Fitting a Nanobody to a Cupin Domain

How does a binder hold on to a surface that is oily in some places and charged in others? Our target, a cupin type-2 domain-containing protein from an Acidobacteriota bacterium, offers strands bearing nonpolar side chains, bordered by both acidic and basic residues. A nanobody has to cover the former while finding partners for any charges it takes out of water.

Target sequence: MSAARLERWDPKDGPPTEKRMMGLMEAEGYEVAVYAYREGTAFPPHEHSQAKCDGVLEGVLRITVGSESWDLGAGDRLYLPAGARHSAQVVGAKTVVSLDGTRW

Starting nanobody: QVQLVESGGALVQPGGSLRLSCAASGFTVGDYPSRWYRQAPGKEREWVAGMLISPRNTSYEDSVKGRFTISRDDARNTVYLQMNSLKPEDTAVYYCNVILGGNYWGQGTQVTVSS

Co-folded model of the target and the binder:
Amino acid sequence: MSAARLERWDPKDGPPTEKRMMGLMEAEGYEVAVYAYREGTAFPPHEHSQAKCDGVLEGVLRITVGSESWDLGAGDRLYLPAGARHSAQVVGAKTVVSLDGTRW
Amino acid sequence: QVQLVESGGALVQPGGSLRLSCAASGFTVGDYPSRWYRQAPGKEREWVAGMLISPRNTSYEDSVKGRFTISRDDARNTVYLQMNSLKPEDTAVYYCNVILGGNYWGQGTQVTVSS
């Protein structure tokens, strides 16, 4: 059982735009960077000393922690505690636009 | 070589309109998210508008919403910022920004709104 926590976008907040998702993650204390990952991009297992939040604006990003995996689509965020070892890969042909949140 | 070149900045009166262009070369601009930023003298560069890979997925800084429109012409490999109802506080150097794994910036184009 992983310590990762998935949150779906609440539709009452309107569509999950870059501005809205960035604002939500920043209000939660994350410094946020935006990345684009093309089809075939994958990140081997790794960990960070800081807590992370991986958000997706477009495309589908699969994040794996231990034996569990989540497919993150638009509005989804996966919260990873400090030290959580994980891997990631782009699912399908669509480029992923990702919000990479780091909490110091 | 990735290159972004902004153009279309000018001196205009309040209430006027301008269209800024950001011509991209070395990559297909429609494959990546695009943004416009601006920097007024003595201030930090601030985000103005963004467009994700889907061109309908756009967002704007509150002070420009309803006046500015970001768009893209894929045949010309060019991103635009249509600026209407310009105000003196819109005076700034405007920068195109594209995310290709990292941030790429143009040299900027000066917009001056003065009565």
């Amino acid at each position: 059982m992983s310590a990762a926590r998935l949150e779906r976008w609440d539709p009452k907040d309107g569509p999950p735009t870059e501005k809205r998702m960035m604002g939500l993650m920043e209000a939660e204390g994350y410094e946020v960077a935006v990345y684009a990952y093309r089809e075939g991009t994958a990140f081997p297992p790794h960990e960070h000393s800081q807590a992370k939040c991986d958000g997706v604006l477009e495309g589908v990003l699969r994040i794996t922690v231990g034996s569990e995996s989540w497919d993150l689509g638009a509005g989804d965020r996966l919260y990873l505690p400090a030290g959580a070892r994980h891997s990631a890969q782009v699912v399908g042909a669509k480029t992923v636009v990702s919000l990479d949140g780091t909490r110091w | 070589q990735v290159q972004l070149v902004e153009s279309g900045g000018a001196l205009v009166q309040p209430g006027g309109s301008l269209r800024l262009s950001c011509a991209a070369s070395g990559f297909t601009v429609g494959d990546y998210p695009s943004r416009w930023y601006r920097q007024a003298p003595g201030k930090e560069r601030e985000w103005v508008a963004g467009m994700l890979i889907s061109p309908r997925n756009t967002s704007y800084e509150d002070s420009v919403k309803g006046r500015f429109t970001i768009s893209r012409d894929d045949a010309r490999n060019t991103v635009y910022l249509q600026m209407n109802s310009l105000k003196p506080e819109d005076t700034a150097v405007y920068y195109c920004n594209v995310i290709l794994g990292g941030n790429y910036w143009g040299q900027g184009t000066q917009v001056t709104v003065s009565s």

Numbering runs straight along each chain and follows no antibody scheme. All structures and binding effects here are computed estimates, and none has been tested in the lab. In each round, a script makes swaps in the parent sequence, the best nanobody so far.

1. Problem: What happens with alanine in place of Ser34, arginine in place of Ile53 and leucine in place of Ile99? Ser34 has no steady contact. Ile53, in CDR2, rests on the target's Thr95 and Val97 and makes a backbone hydrogen bond to its Glu58, while Ile99, in CDR3, lies against its Val34 and Tyr35. Solution: The variant is a far poorer predicted binder, with no reliable pose. Putting a charge against Val97 may be costly, but the three swaps cannot be separated.

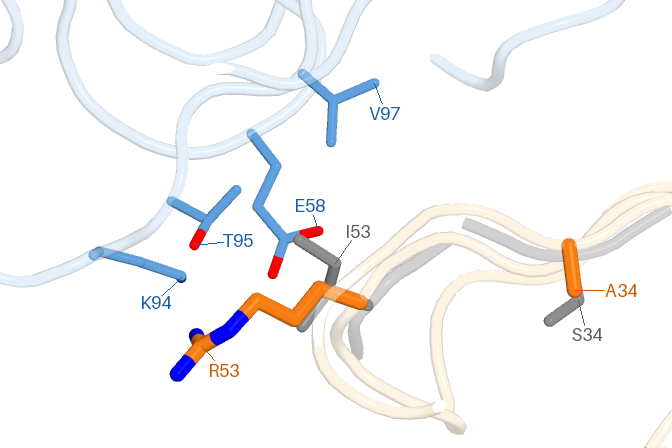
Arginine for Ile53 and alanine for Ser34, with old side chains in gray, new ones in orange, and the target's Glu58, Lys94, Thr95 and Val97 in blue. In every panel, a dashed line is a polar contact in that particular model; the description keeps to bonds found in a majority of the models.

2. Problem: How does isoleucine fare in place of Leu100, a CDR3 residue with no steady hold on the target? Solution: The swap is predicted to be harmless, with no real gain, so the parent stays. Isoleucine finds no lasting contact either, which probably explains the tie. Elsewhere, the binder's Lys65 comes near the like-charged target Lys19.

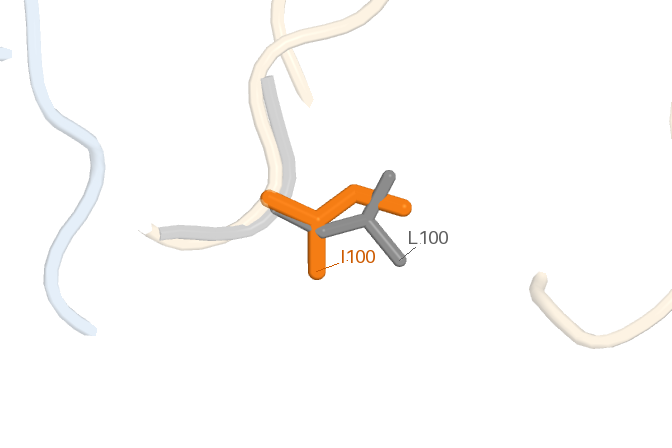
Isoleucine for Leu100, with no target residue close enough to draw.

3. Problem: What about tyrosine in place of Asp31, a CDR1 residue that leans on the target's Arg38 and forms a salt bridge with it? Solution: This comes out behind in the prediction, and the complex no longer has a convincing arrangement. Tyrosine can stack on arginine, but it lacks the negative charge that this position seems to need.

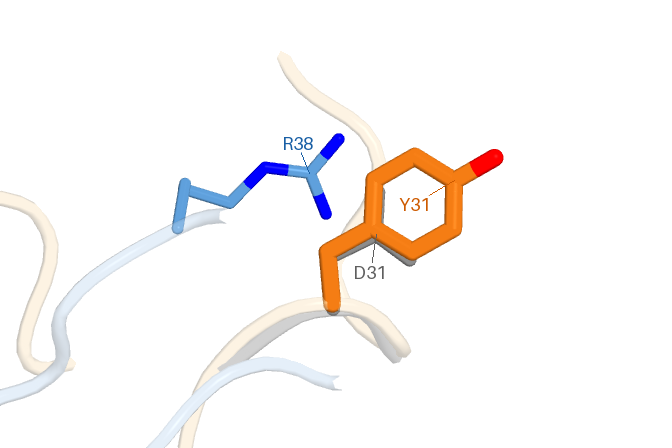
Tyrosine for Asp31, beside the target's Arg38.

4. Problem: What follows from glycine in place of Asp31, arginine in place of Ser54 and methionine in place of Ile99? Asp31 pairs with the target's Arg38, Ser54 makes a backbone hydrogen bond to its Glu58, and Ile99 covers its Val34 and Tyr35. Solution: The set is predicted to be very harmful, and the pose becomes uncertain. Losing the acid again is a plausible cause, though either other swap could contribute.

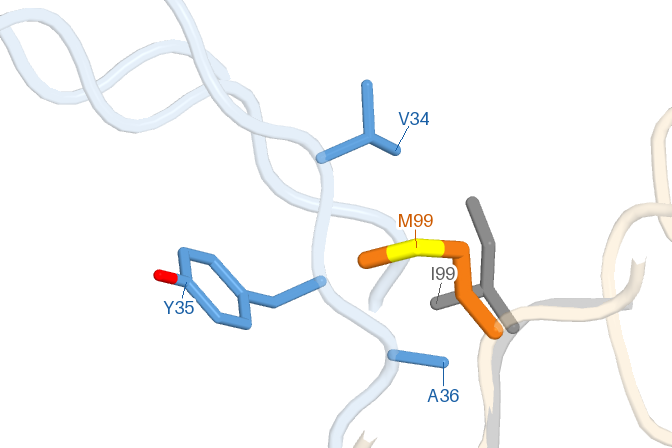
Methionine for Ile99, overlaid on the parent's pose, with the target's Val34, Tyr35 and Ala36.

5. Problem: How does the nanobody take glutamate in place of Asp31, tryptophan in place of Tyr32 and glutamate in place of Gly101? The first two sit against the target's Arg38, Asp31 with a salt bridge, while Gly101 only grazes its Tyr35 and Ala36. Solution: This is a much better predicted binder and becomes the parent sequence. Glu31 keeps the salt bridge, Trp32 spans the target's Ala36 as well as Arg38, and Glu101 has no steady contact. The binder's Ser59 gains a hydrogen bond to the target's Lys19 backbone as the binder's Tyr60 loses one. The broader ring may bury more surface, but no swap can claim the gain alone.

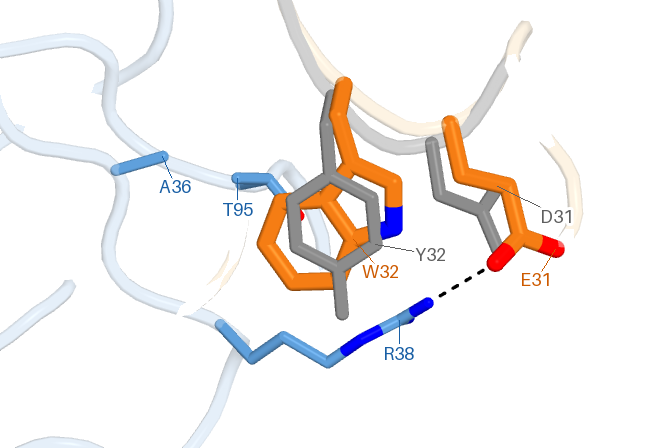
Tryptophan for Tyr32 and glutamate for Asp31, with the target's Ala36, Arg38 and Thr95.

6. Problem: What does lysine do in place of Asn57, a CDR2 residue that hydrogen-bonds to the target's Glu58? Solution: It falls far behind in the prediction, leaving no trustworthy pose. Opposite charges attract, but a long, flexible lysine may be unable to reproduce the bond that a short amide makes here.

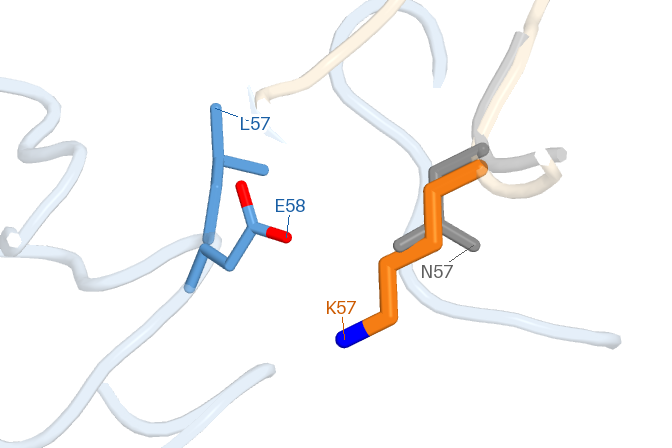
Lysine for Asn57, near the target's Leu57 and Glu58.

7. Problem: And aspartate in place of Ser54, which has a backbone hydrogen bond to the target's Glu58? Solution: The swap is predicted to be helpful, and Asp54 joins the parent sequence. The same bond persists, so the contacts do not explain the gain. Aspartate often stabilizes turns and might help shape CDR2.

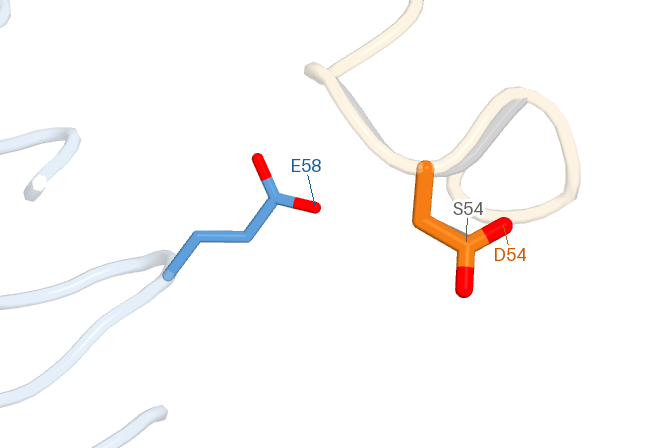
Aspartate for Ser54, beside the target's Glu58.

8. Problem: What comes of leucine in place of both Gly50 and Ile99, plus tryptophan in place of Leu100? Gly50, in CDR2, just brushes the target's Glu18, Ile99 rests on its Val34 and Tyr35, and Leu100 now skims its Ala36. Solution: The result is a much poorer predicted binder that cannot be placed with confidence. Extra bulk at 50 or 100 may crowd the interface, or leucine's different branching may fit badly at 99.

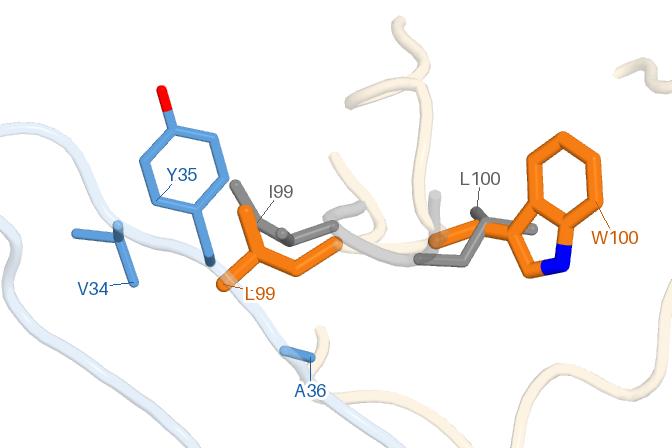
Leucine for Ile99 and tryptophan for Leu100, with the target's Val34, Tyr35 and Ala36.

9. Problem: How does CDR2 respond to isoleucine in place of Leu52, glutamate in place of Asp54 and arginine in place of Ser59? Leu52 nestles against the target's Leu57 and Glu58, and Asp54 has its backbone bond to Glu58. Ser59 touches the target's Thr17 and hydrogen-bonds to its Lys19 backbone. Solution: The trio comes out far behind in the prediction, without a dependable pose. A large cation beside Lys19 is one suspect, though even the conservative swaps change shape.

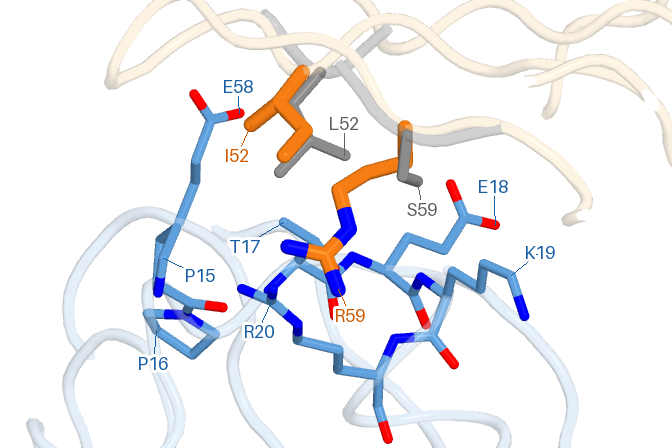
Arginine for Ser59 and isoleucine for Leu52, overlaid on the parent's pose, with target residues including Thr17, Glu18, Lys19 and Glu58.

10. Problem: What is the effect of tyrosine in place of Asp54, whose contact is the backbone bond to the target's Glu58? Solution: It is predicted to be very harmful. Yet Tyr54 keeps that bond, lies against the target's Glu58 and Lys94, and adds a hydrogen bond to Lys94. These extra contacts do not account for the loss. Perhaps the loop prefers a small polar residue.

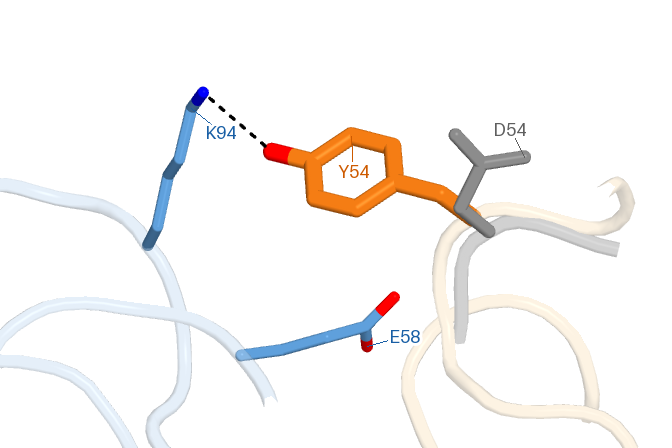
Tyrosine for Asp54, with the target's Glu58 and Lys94.

11. Problem: What about glycine in place of Ile53, asparagine in place of Asp54 and alanine in place of Ser59? The first two make backbone bonds to the target's Glu58, with Ile53 also covering its Thr95 and Val97, while Ser59 engages its Thr17 and Lys19. Solution: This is a far poorer predicted binder, and its placement is unresolved. Removing a nonpolar side chain, a charge and a hydroxyl together probably costs both packing and hydrogen bonding.

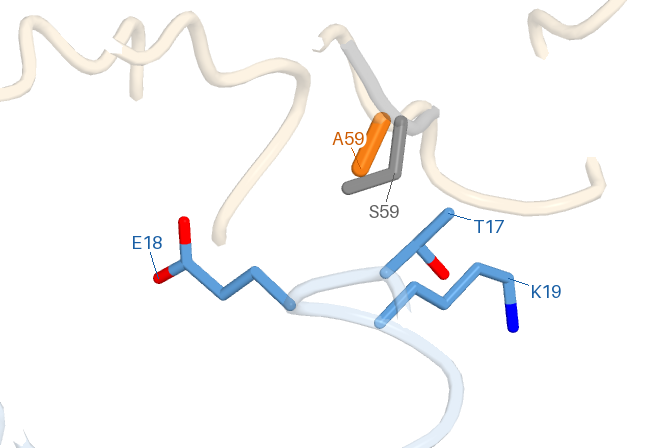
Alanine for Ser59, overlaid on the parent's pose, with the target's Thr17, Glu18 and Lys19.

12. Problem: How do glutamate in place of Pro33, glycine in place of Arg35 and proline in place of Leu52 work together? In CDR1, Pro33 sits on the target's Val97 and Arg35 forms a salt bridge with its Glu18. Leu52 meets the target's Leu57 and Glu58. Solution: They land far behind in the prediction, and no clear pose emerges. A charge against valine, a deleted salt bridge and a constrained backbone could each be responsible.

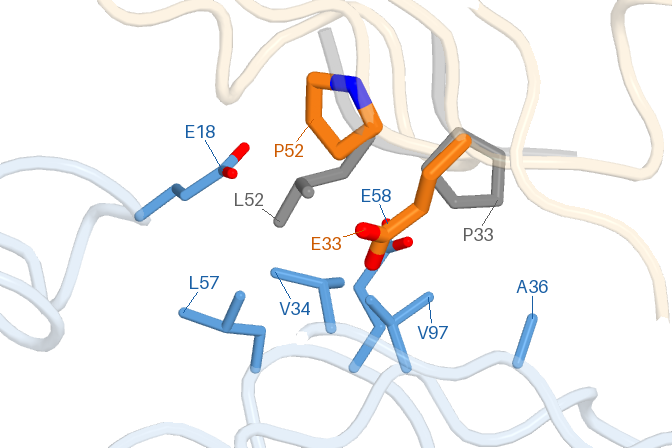
Glutamate for Pro33 and proline for Leu52, overlaid on the parent's pose, with target residues including Glu18, Leu57, Glu58 and Val97.

13. Problem: What happens with aspartate in place of Glu31, lysine in place of Leu52 and valine in place of Ile99? Glu31 pairs with the target's Arg38, Leu52 contacts its Leu57 and Glu58, and Ile99 contacts its Val34 and Tyr35. Solution: The combination is predicted to be strongly harmful, with no credible pose. Aspartate made the salt bridge in the starting design, so suspicion falls more on the other two swaps.

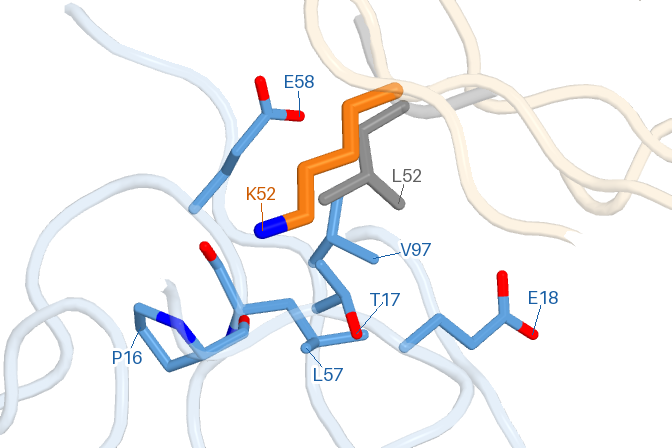
Lysine for Leu52, overlaid on the parent's pose, with target residues including Glu18, Leu57, Glu58 and Val97.

14. Problem: How does tyrosine do in place of Gly50, which makes only glancing contact with the target's Glu18? Solution: It gives a much poorer predicted binder with no settled pose. Glycine's lack of a side chain may leave room that the target needs, which would also fit the leucine variant in round 8.

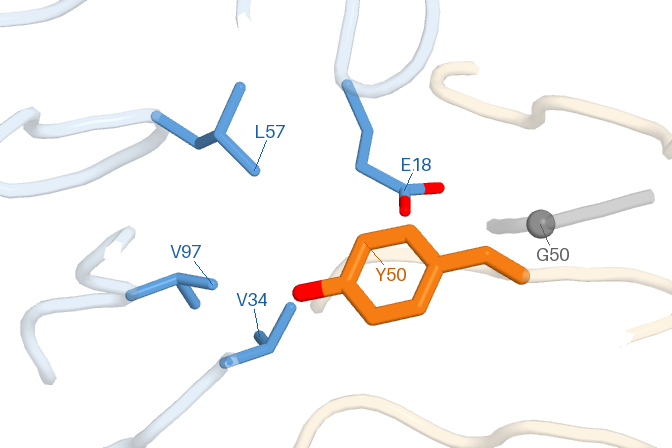
Tyrosine for Gly50, with the target's Glu18, Val34, Leu57 and Val97.

15. Problem: What about aspartate in place of Glu101, a CDR3 residue without a steady target contact? Solution: The shorter acid comes out ahead in the prediction and enters the parent sequence. It has no lasting contact either, so the interface offers no explanation. An effect on the loop's shape is possible.

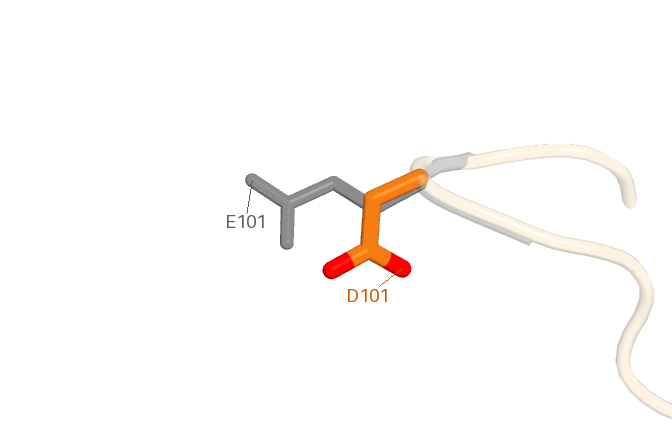
Aspartate for Glu101, with no target residue close enough to draw.

16. Problem: What does lysine in place of Leu52 do by itself, where leucine lies against the target's Leu57 and Glu58? Solution: The swap is predicted to be very harmful, and the pose is again in doubt. Nonpolar contact with Leu57 seems to matter more than a possible charge pair with Glu58. This swap alone could explain round 13.

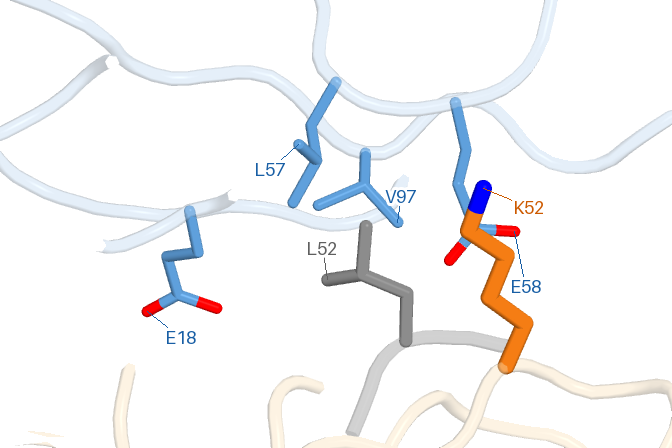
Lysine for Leu52, with the target's Glu18, Leu57, Glu58 and Val97.

The best design is the one from round 15, carrying Glu31, Trp32, Asp54 and Asp101. It is a far better predicted binder than the start, and its interface is modeled with confidence.

Final nanobody: QVQLVESGGALVQPGGSLRLSCAASGFTVGEWPSRWYRQAPGKEREWVAGMLIDPRNTSYEDSVKGRFTISRDDARNTVYLQMNSLKPEDTAVYYCNVILDGNYWGQGTQVTVSS

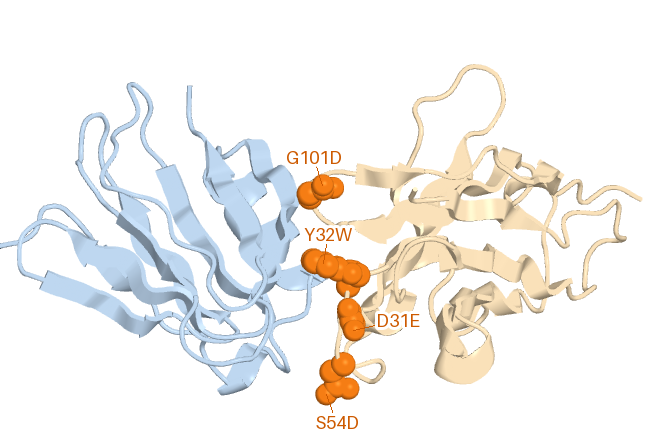
The final complex, with the target in pale blue, the binder in pale orange and side chains that differ from the start as orange spheres.

So what does this target want? The predictions favor nonpolar side chains over its strands: the binder's Leu52 on target Leu57, Pro33 and Ile53 on target Val97, and Ile99 on target Val34 and Tyr35. Of these, only Leu52 was changed alone. Around them, they favor an acid at binder position 31 facing the target's Arg38, with an aromatic such as Trp32 alongside. The binder's Arg35 and Asp62 also keep salt bridges to the target's Glu18 and Lys19, respectively, and its framework Trp47 rests on that lysine.

In CDR2, the predictions favor backbone bonds from positions 53 and 54 to the target's Glu58, and short polar side chains: Asp54, Asn57 and Ser59. Aspartate is also preferred to glutamate at binder position 101, for reasons the contacts do not reveal. The swaps to avoid in the binder are bulk at 50 or 54, loss of the acid at 31, and lysine at 52 or 57, however inviting the target's nearby glutamate looks.